Student: The target is pyridoxamine 5'-phosphate oxidase from Geodermatophilaceae: MPTTDPDRRHEALVREDCLRLLATTAIGRLAYTQAALPVVRPVSFSLDGDEVLIPATPGSPLLGAVRGSVVAFEADAYDAIARTGWTVTVIGPSRVLGGLPRPDLCLIAVHQGLVRGWRTCAPPLG

The starting nanobody is: QVQLVESGGSLVQPGGSLRLSCAASGRTISNYNMGWFRQAPGKEREFVAAIRFVDGETNYADSAKGRFTLSRDNTKNTVYLQMNSLKPDDTAVYYCAAQYKFWTDSGPEYFDYWGQGTQVTVSS

Backbone model:
């Protein structure tokens, strides 16, 4: 997203700012490999410690595809009028957690290993 | 892990007011839905109020509506419960709690982190 807009500047974000921005959103995308194909799926998430937590239905093919694998998680926000915004990607190993108070739910935990982000800004004046 | 510490509980007369505070540490509260529960002696812990991350909307138990106001200050990493027009039936230990922002249920089993509680006593 940010590098394709010629009228805007794109700045790398430090890890702390990436995590702060992720805390302001509730929906992201999980990217993983399933049956040798890349898949991107919108997901709800929360941050907890050094992990991204994603609710999933027990028995979903998603669980088998991500268990023990390195996956990518991305979230963003974009103001279409100002043409400014940000994106953050987290890449890390994932695991599946059980033992929740709801038997119809489990969690995918993605370790915040590599955290990269970019901000799209208006050019400086002058 | 988030750690929650409540304060502000005390003895007050009926009709009085108290402001409870819940300071969070270790994590930012902007990653959680935040709530208050209470437990009177011999009773189950019951929901009082919550504020949702997704829309900032507050929900109150019927017993709290019109009398209690929940707010949060993300810069101080703190939530507040302003309690007005207190009644003897409000006597309880009040607990601050946090749940992952994707939960929508207000049952206590859906809250992952809890404070130690602060005692509120309303008596003449």
């Amino acid at each position: 997203m940010p590098t394709t807009d010629p009228d805007r500047r794109h700045e790398a974000l430090v890890r702390e700012d990436c995590l702060r921005l992720l805390a302001t959103t509730a929906i992201g995308r999980l990217a993983y490999t399933q049956a040798a194909l890349p898949v991107v799926r919108p997901v709800s998430f929360s941050l907890d410690g050094d992990e991204v937590l994603i609710p999933a239905t027990p028995g979903s093919p998603l669980l088998g595809a991500v268990r023990g694998s390195v996956v990518a998680f991305e979230a963003d926000a974009y103001d279409a009028i100002a043409r400014t915004g940000w994106t953050v990607t987290v890449i890390g190993p994932s695991r599946v957690l059980g033992g929740l108070p709801r038997p119809d739910l489990c969690l995918i935990a993605v370790h915040q290993g590599l955290v990269r982000g970019w901000r799209t800004c208006a050019p400086p004046l002058g | 892990q988030v750690q929650l510490v409540e304060s502000g509980g005390s003895l007050v007369q009926p009709g009085g007011s108290l402001r409870l505070s819940c300071a969070a540490s270790g994590r930012t509260i902007s990653n959680y839905n935040m709530g208050w529960f209470r437990q009177a002696p011999g009773k189950e812990r019951e929901f009082v109020a919550a504020i949702r991350f997704v829309d900032g909307e507050t929900n109150y138990a019927d017993s709290a509506k019109g009398r209690f106001t929940l707010s949060r200050d993300n810069t101080k990493n703190t939530v507040y419960l302003q309690m007005n027009s207190l009644k003897p039936d409000d006597t309880a230990v009040y607990y601050c709690a946090a749940q992952y922002k994707f939960w929508t249920d207000s049952g206590p089993e859906y809250f992952d982190y809890w404070g130690q509680g602060t005692q509120v006593t309303v008596s003449s």

All structures and changes in binding here are predicted, not measured.

Would F53T+Y100Q in the binder be a gain or a loss? The starting design has no reliable pose to show what either residue touches.

Tutor: A large predicted gain, and this mutant becomes the parent. Q100, in CDR3, hydrogen-bonds to target S46 and D48 and rests against L53, while binder T53, in CDR2, makes no lasting contact. Glutamine plausibly suits that polar patch, but neither substitution can take sole credit.

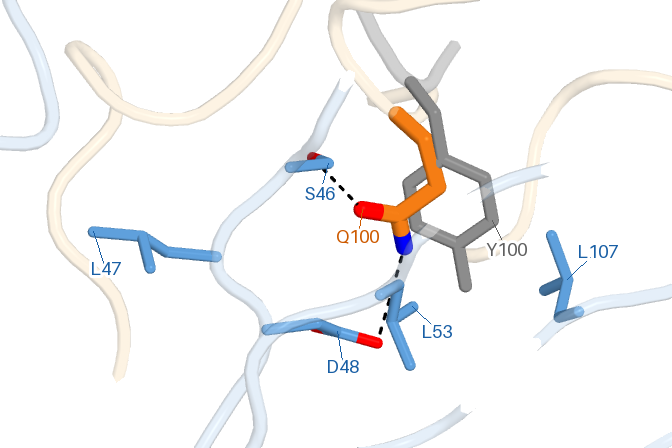
Y100Q is shown with the old side chain gray, the new one orange, and target S46, L47, D48, L53 and L107 blue. In every panel, a dashed line is a polar contact in that particular model; the text follows the consensus of the predictions, so the two can differ.

Student: In CDR3, F102 nestles against target F45, S46, L53, P55 and L107, and binder Y110 against target P101 and R102. Would F102L+Y110L mature affinity?

Tutor: No, it sharply erodes predicted affinity. No dependable pose remains, perhaps because leucines cannot cover the surfaces the rings do.

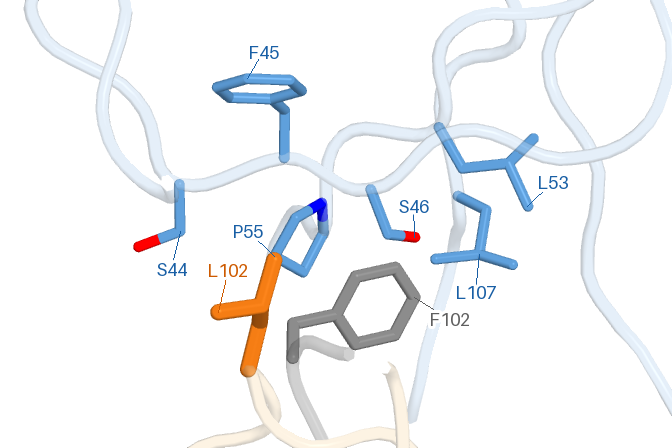
F102L is shown among target F45, S46, L53, P55 and L107.

Student: S30, in CDR1, only grazes target A23. Does S30T hold on more tightly?

Tutor: Seemingly not; its modelled grip loosens greatly. T30 still grazes A23, but binder R27 loses its salt bridge to target D48, and binder N31 and Y32 stop packing against target L47 and D48, respectively. The branched side chain may shift the loop.

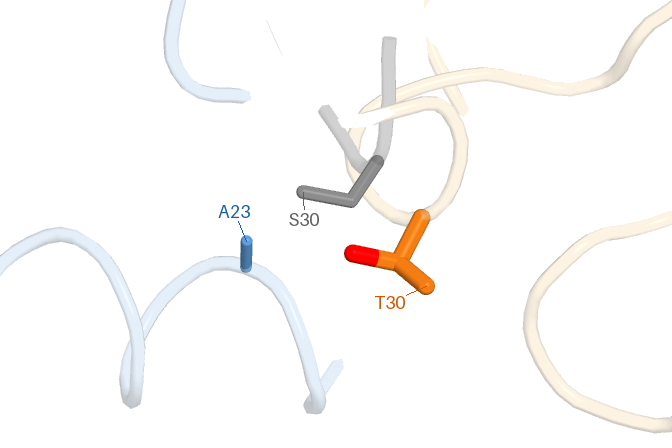
S30T is shown beside target A23.

Student: Back at binder F102, on the mostly hydrophobic patch around target L53, could you check whether F102Y makes a stronger partner than the parent?

Tutor: A much weaker one is predicted, with no trustworthy pose. The added hydroxyl may be too bulky or too polar for that patch.

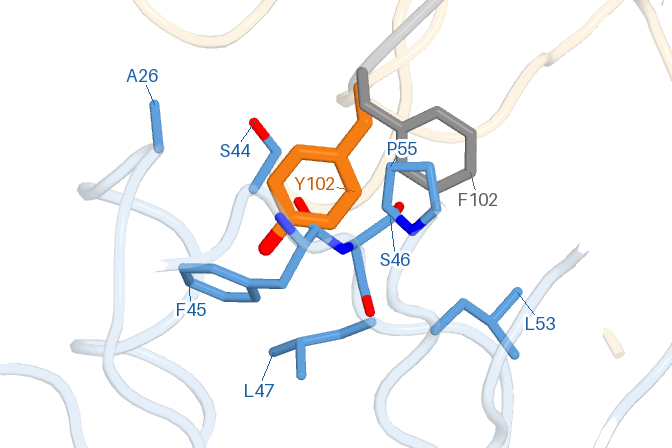
F102Y is laid onto the parent's pose near target F45, S46, L53 and P55.

Student: Y32, in CDR1, lies against target D48 and hydrogen-bonds to it. Would Y32L be a gain or a loss?

Tutor: A large computed loss. L32 has no stable contact, and the interface rearranges: binder N31 and W103 pick up contacts, while binder V54, K101 and Y113 lose ones with target A26, S46 and D48, respectively. Tyrosine's bond may help position the whole binder.

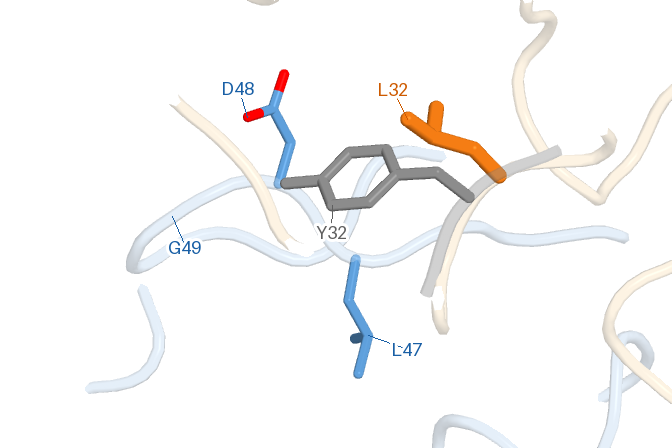
Y32L is shown with target L47, D48 and G49.

Student: Would Y32K, replacing that same partner of target D48 with a positive charge, count as affinity-maturing?

Tutor: No, predicted affinity falls steeply, and the pose becomes uncertain. An opposite charge apparently cannot stand in for tyrosine's shape and hydrogen bond.

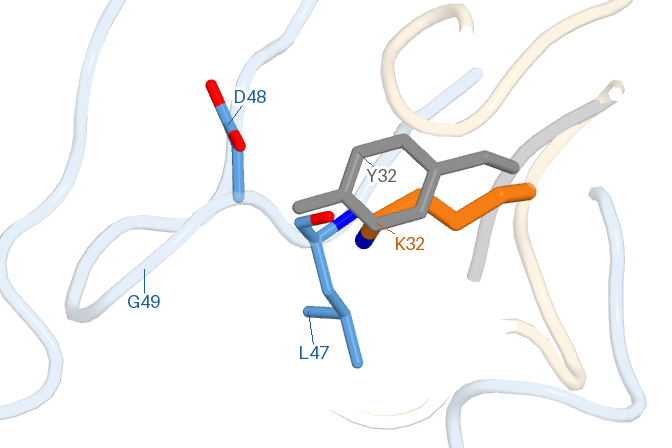
Y32K is laid onto the parent's pose by target L47, D48 and G49.

Student: Binder N31, in CDR1, leans on target L47, and binder Q100 bonds to target S46 and D48. Does N31D+Q100R grip more tightly?

Tutor: Seemingly not; the predicted hold is far looser, with no clear placement. Aspartate might be repelled by target D48, and arginine might be too long, but their effects cannot be separated.

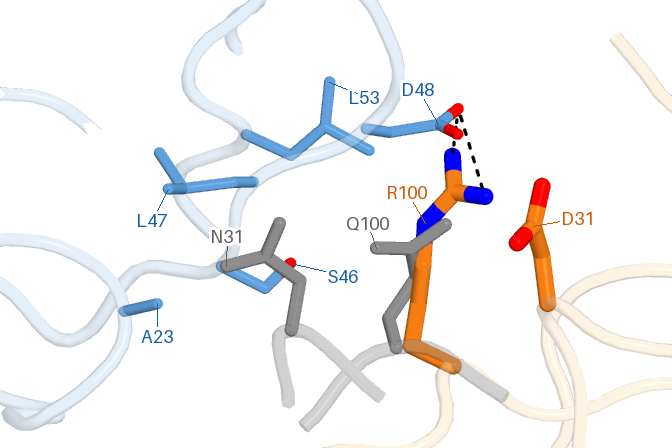
N31D+Q100R is shown with target A23, S46, L47, D48 and L53.

Student: Could you check whether F102L alone, removing the ring that meets target F45 and its neighbours, gives a stronger partner?

Tutor: It gives a far weaker one in the prediction, again without a settled pose. This substitution is damaging even with binder Y110 intact, suggesting that the patch needs phenylalanine's broad, flat shape as well as its hydrophobicity.

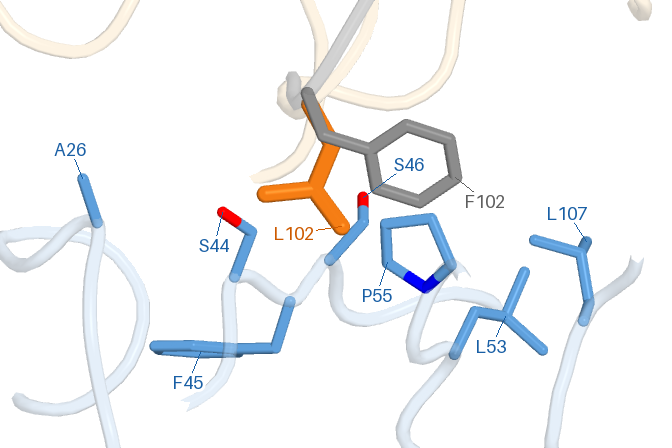
F102L is laid onto the parent's pose among target F45, L53, P55 and L107.

Student: Would Y32R, swapping the binder tyrosine bonded to target D48 for arginine, be a gain or a loss?

Tutor: A heavy predicted loss, leaving no credible pose. Arginine often pairs well with aspartate, so geometry probably matters more than charge here.

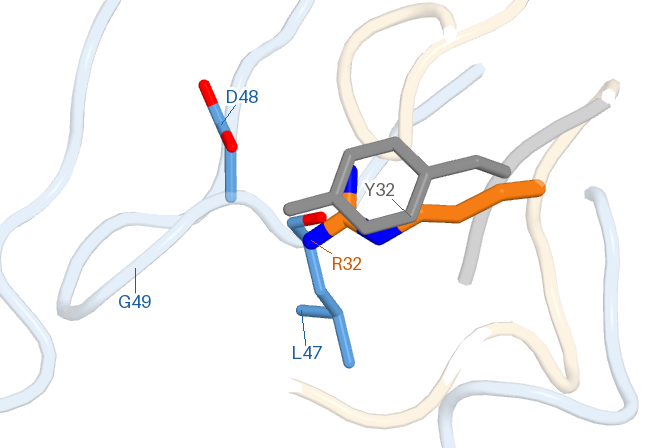
Y32R is laid onto the parent's pose near target L47, D48 and G49.

Student: Would S30D, at the binder serine that brushes target A23, mature affinity?

Tutor: No, it badly erodes computed affinity. D30 just brushes target A23 and T24. Binder W103 gains packing with target R102, but binder Y32 lets go of target D48, and binder Q100 of target L53. As with threonine, the cost appears elsewhere, so small serine may preserve CDR1's fit.

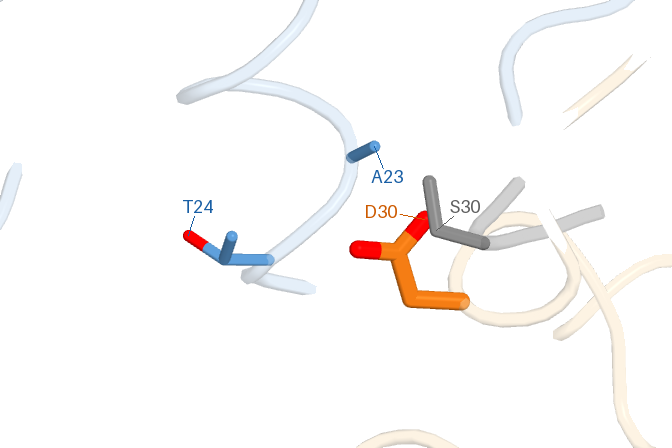
S30D is shown beside target A23 and T24.

Student: Q100 and Y113, both in CDR3, touch and hydrogen-bond to target D48. Does Q100D+Y113L hold on more tightly?

Tutor: Seemingly not; its expected grip is much looser, and no reliable pose emerges. Aspartate would face a like charge, and leucine's side chain cannot hydrogen-bond; either could be responsible.

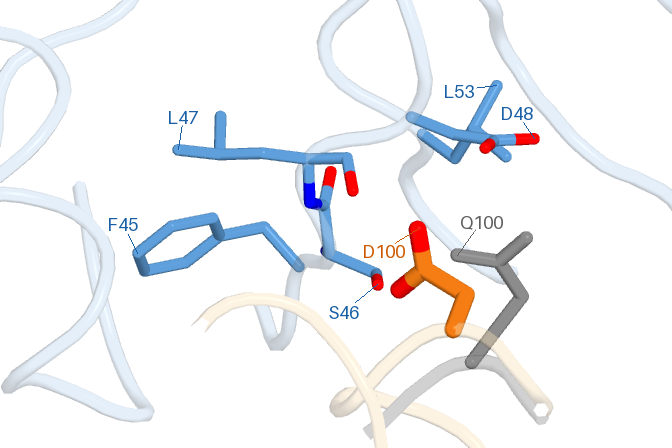
Q100D is laid onto the parent's pose near target S46, D48 and L53.

Student: Binder Y32 offers target D48 both packing and a hydrogen bond. Could you check whether Y32F makes a stronger partner?

Tutor: It is predicted to be far weaker, with its placement unresolved. Only the hydroxyl is missing, which suggests that its bond to D48 is central.

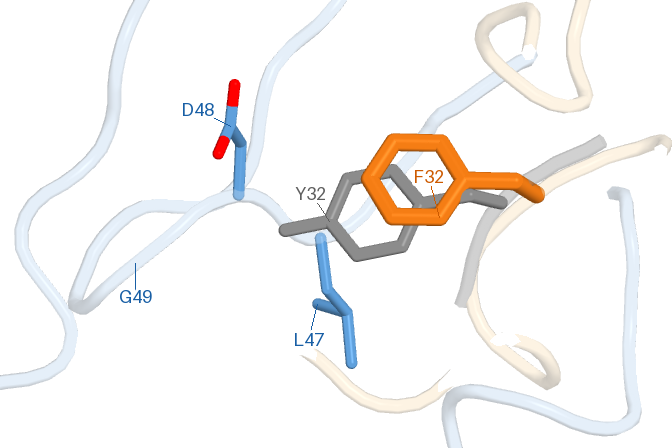
Y32F is shown with target L47, D48 and G49.

Student: T104, in CDR3, has no consistent contact with the target. Would T104E be a gain or a loss?

Tutor: A predicted gain, and this mutant is the new parent. E104 makes no consistent contact either, so the contacts do not explain the improvement.

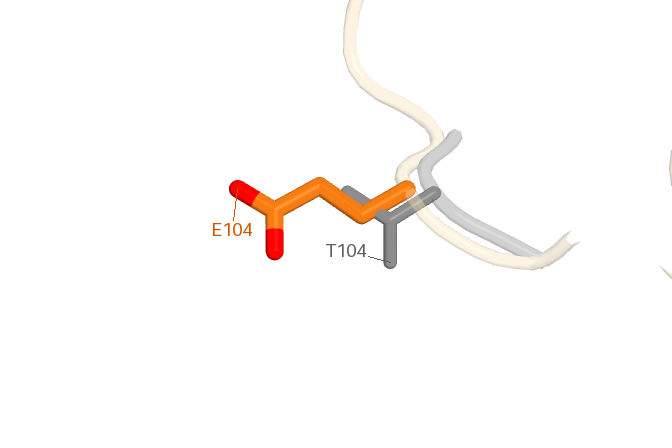
T104E is shown with no target residue near enough to draw.

Student: D55, in CDR2, also lacks a lasting target contact. Would D55G be affinity-maturing?

Tutor: Yes, it matures predicted affinity and is carried into the parent. G55 makes no lasting contact itself, but neighbouring V54 now packs against target T25. Glycine's flexibility may let the loop settle closer.

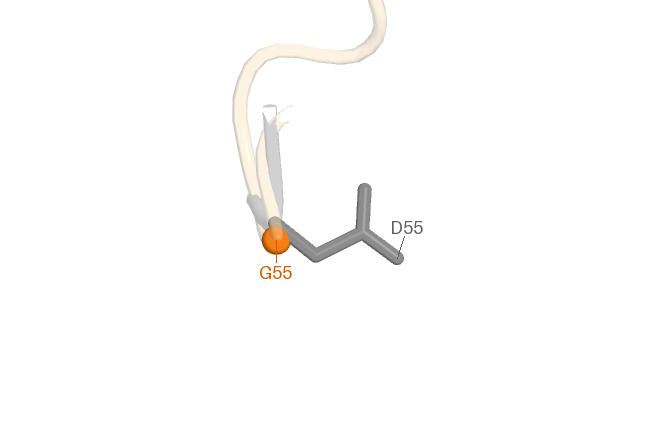
D55G is shown with no target residue within drawing distance.

Student: Binder Y110 rests on target P101 and R102. Does Y110Q grip more tightly?

Tutor: Seemingly not; its modelled grip loosens. Q110 only skims target R102, and binder W103 loses touch with target L100. Binder D112 no longer sits near the like-charged target D48, but that relief apparently cannot offset the lost aromatic packing.

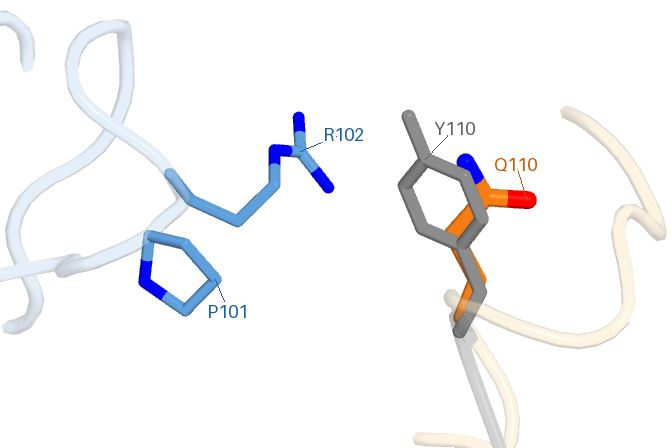
Y110Q is shown beside target P101 and R102.

Student: Binder Y32 bonds to target D48, and binder V54 sits against target T24 and T25. Could you check whether Y32W+V54Y makes a stronger partner than the parent?

Tutor: A much weaker one, by prediction. Y54 packs against target T24, T25 and A26 and bonds to their backbone, and binder Q1 and R27 form new bonds around target D48 and G49. Yet W32 hardly reaches target L47 and D48, binder R27 loses its salt bridge, and binder N31 leaves L47. The other mutants at position 32 make Y32W the likelier cause, though V54Y is never tested alone.

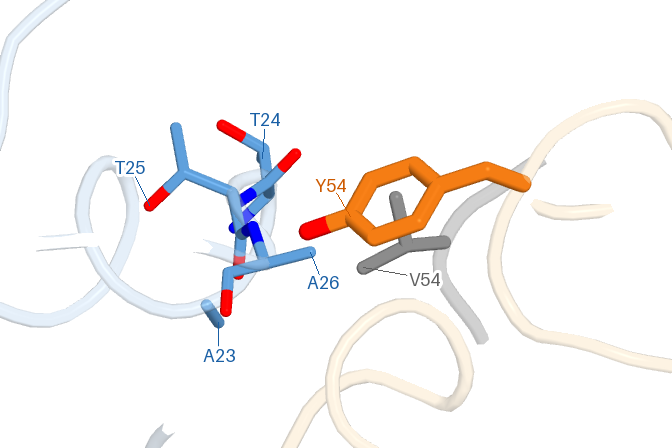
V54Y is shown with target A23, T24, T25 and A26.

Student: Which design comes out best overall?

Tutor: The one carrying F53T+D55G+Y100Q+T104E, predicted to bind far better than the start, with a confidently modelled interface: QVQLVESGGSLVQPGGSLRLSCAASGRTISNYNMGWFRQAPGKEREFVAAIRTVGGETNYADSAKGRFTLSRDNTKNTVYLQMNSLKPDDTAVYYCAAQQKFWEDSGPEYFDYWGQGTQVTVSS

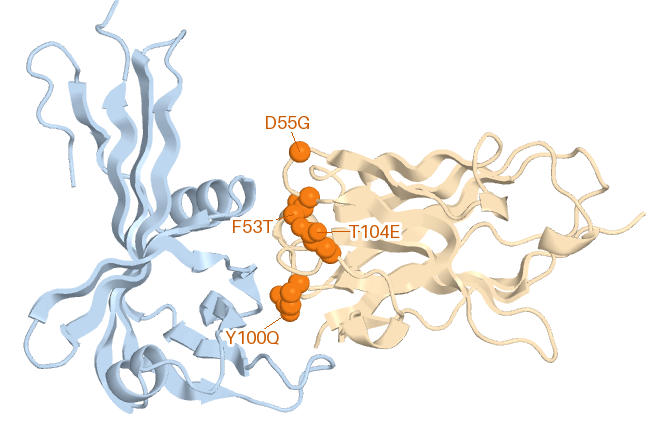
The final complex is shown with the target pale blue, the binder pale orange, and side chains that differ from the start as orange spheres.

Student: What does this target want from a binder?

Tutor: The predictions favor well-placed, neutral hydrogen-bond donors around target D48, supplied by binder Y32, Q100 and Y113, alongside a salt bridge from binder R27. Binder K101 adds bonds to target S46 and to the backbone of target L22 and T25.

They also favor aromatic packing: phenylalanine at binder 102 against target F45, L53, P55 and L107, tryptophan at binder 103 against target L100, R102 and L105, and tyrosine at binder 110 against target P101 and R102. Among binder positions with little or no contact, they prefer serine at 30, glycine at 55 and glutamate at 104.

They argue against removing binder Y32's hydroxyl or trading that residue for a positive charge, shrinking or hydroxylating binder F102, and giving up the ring at binder 110. New hydrogen bonds elsewhere seem unlikely to repay disturbing the network around target D48.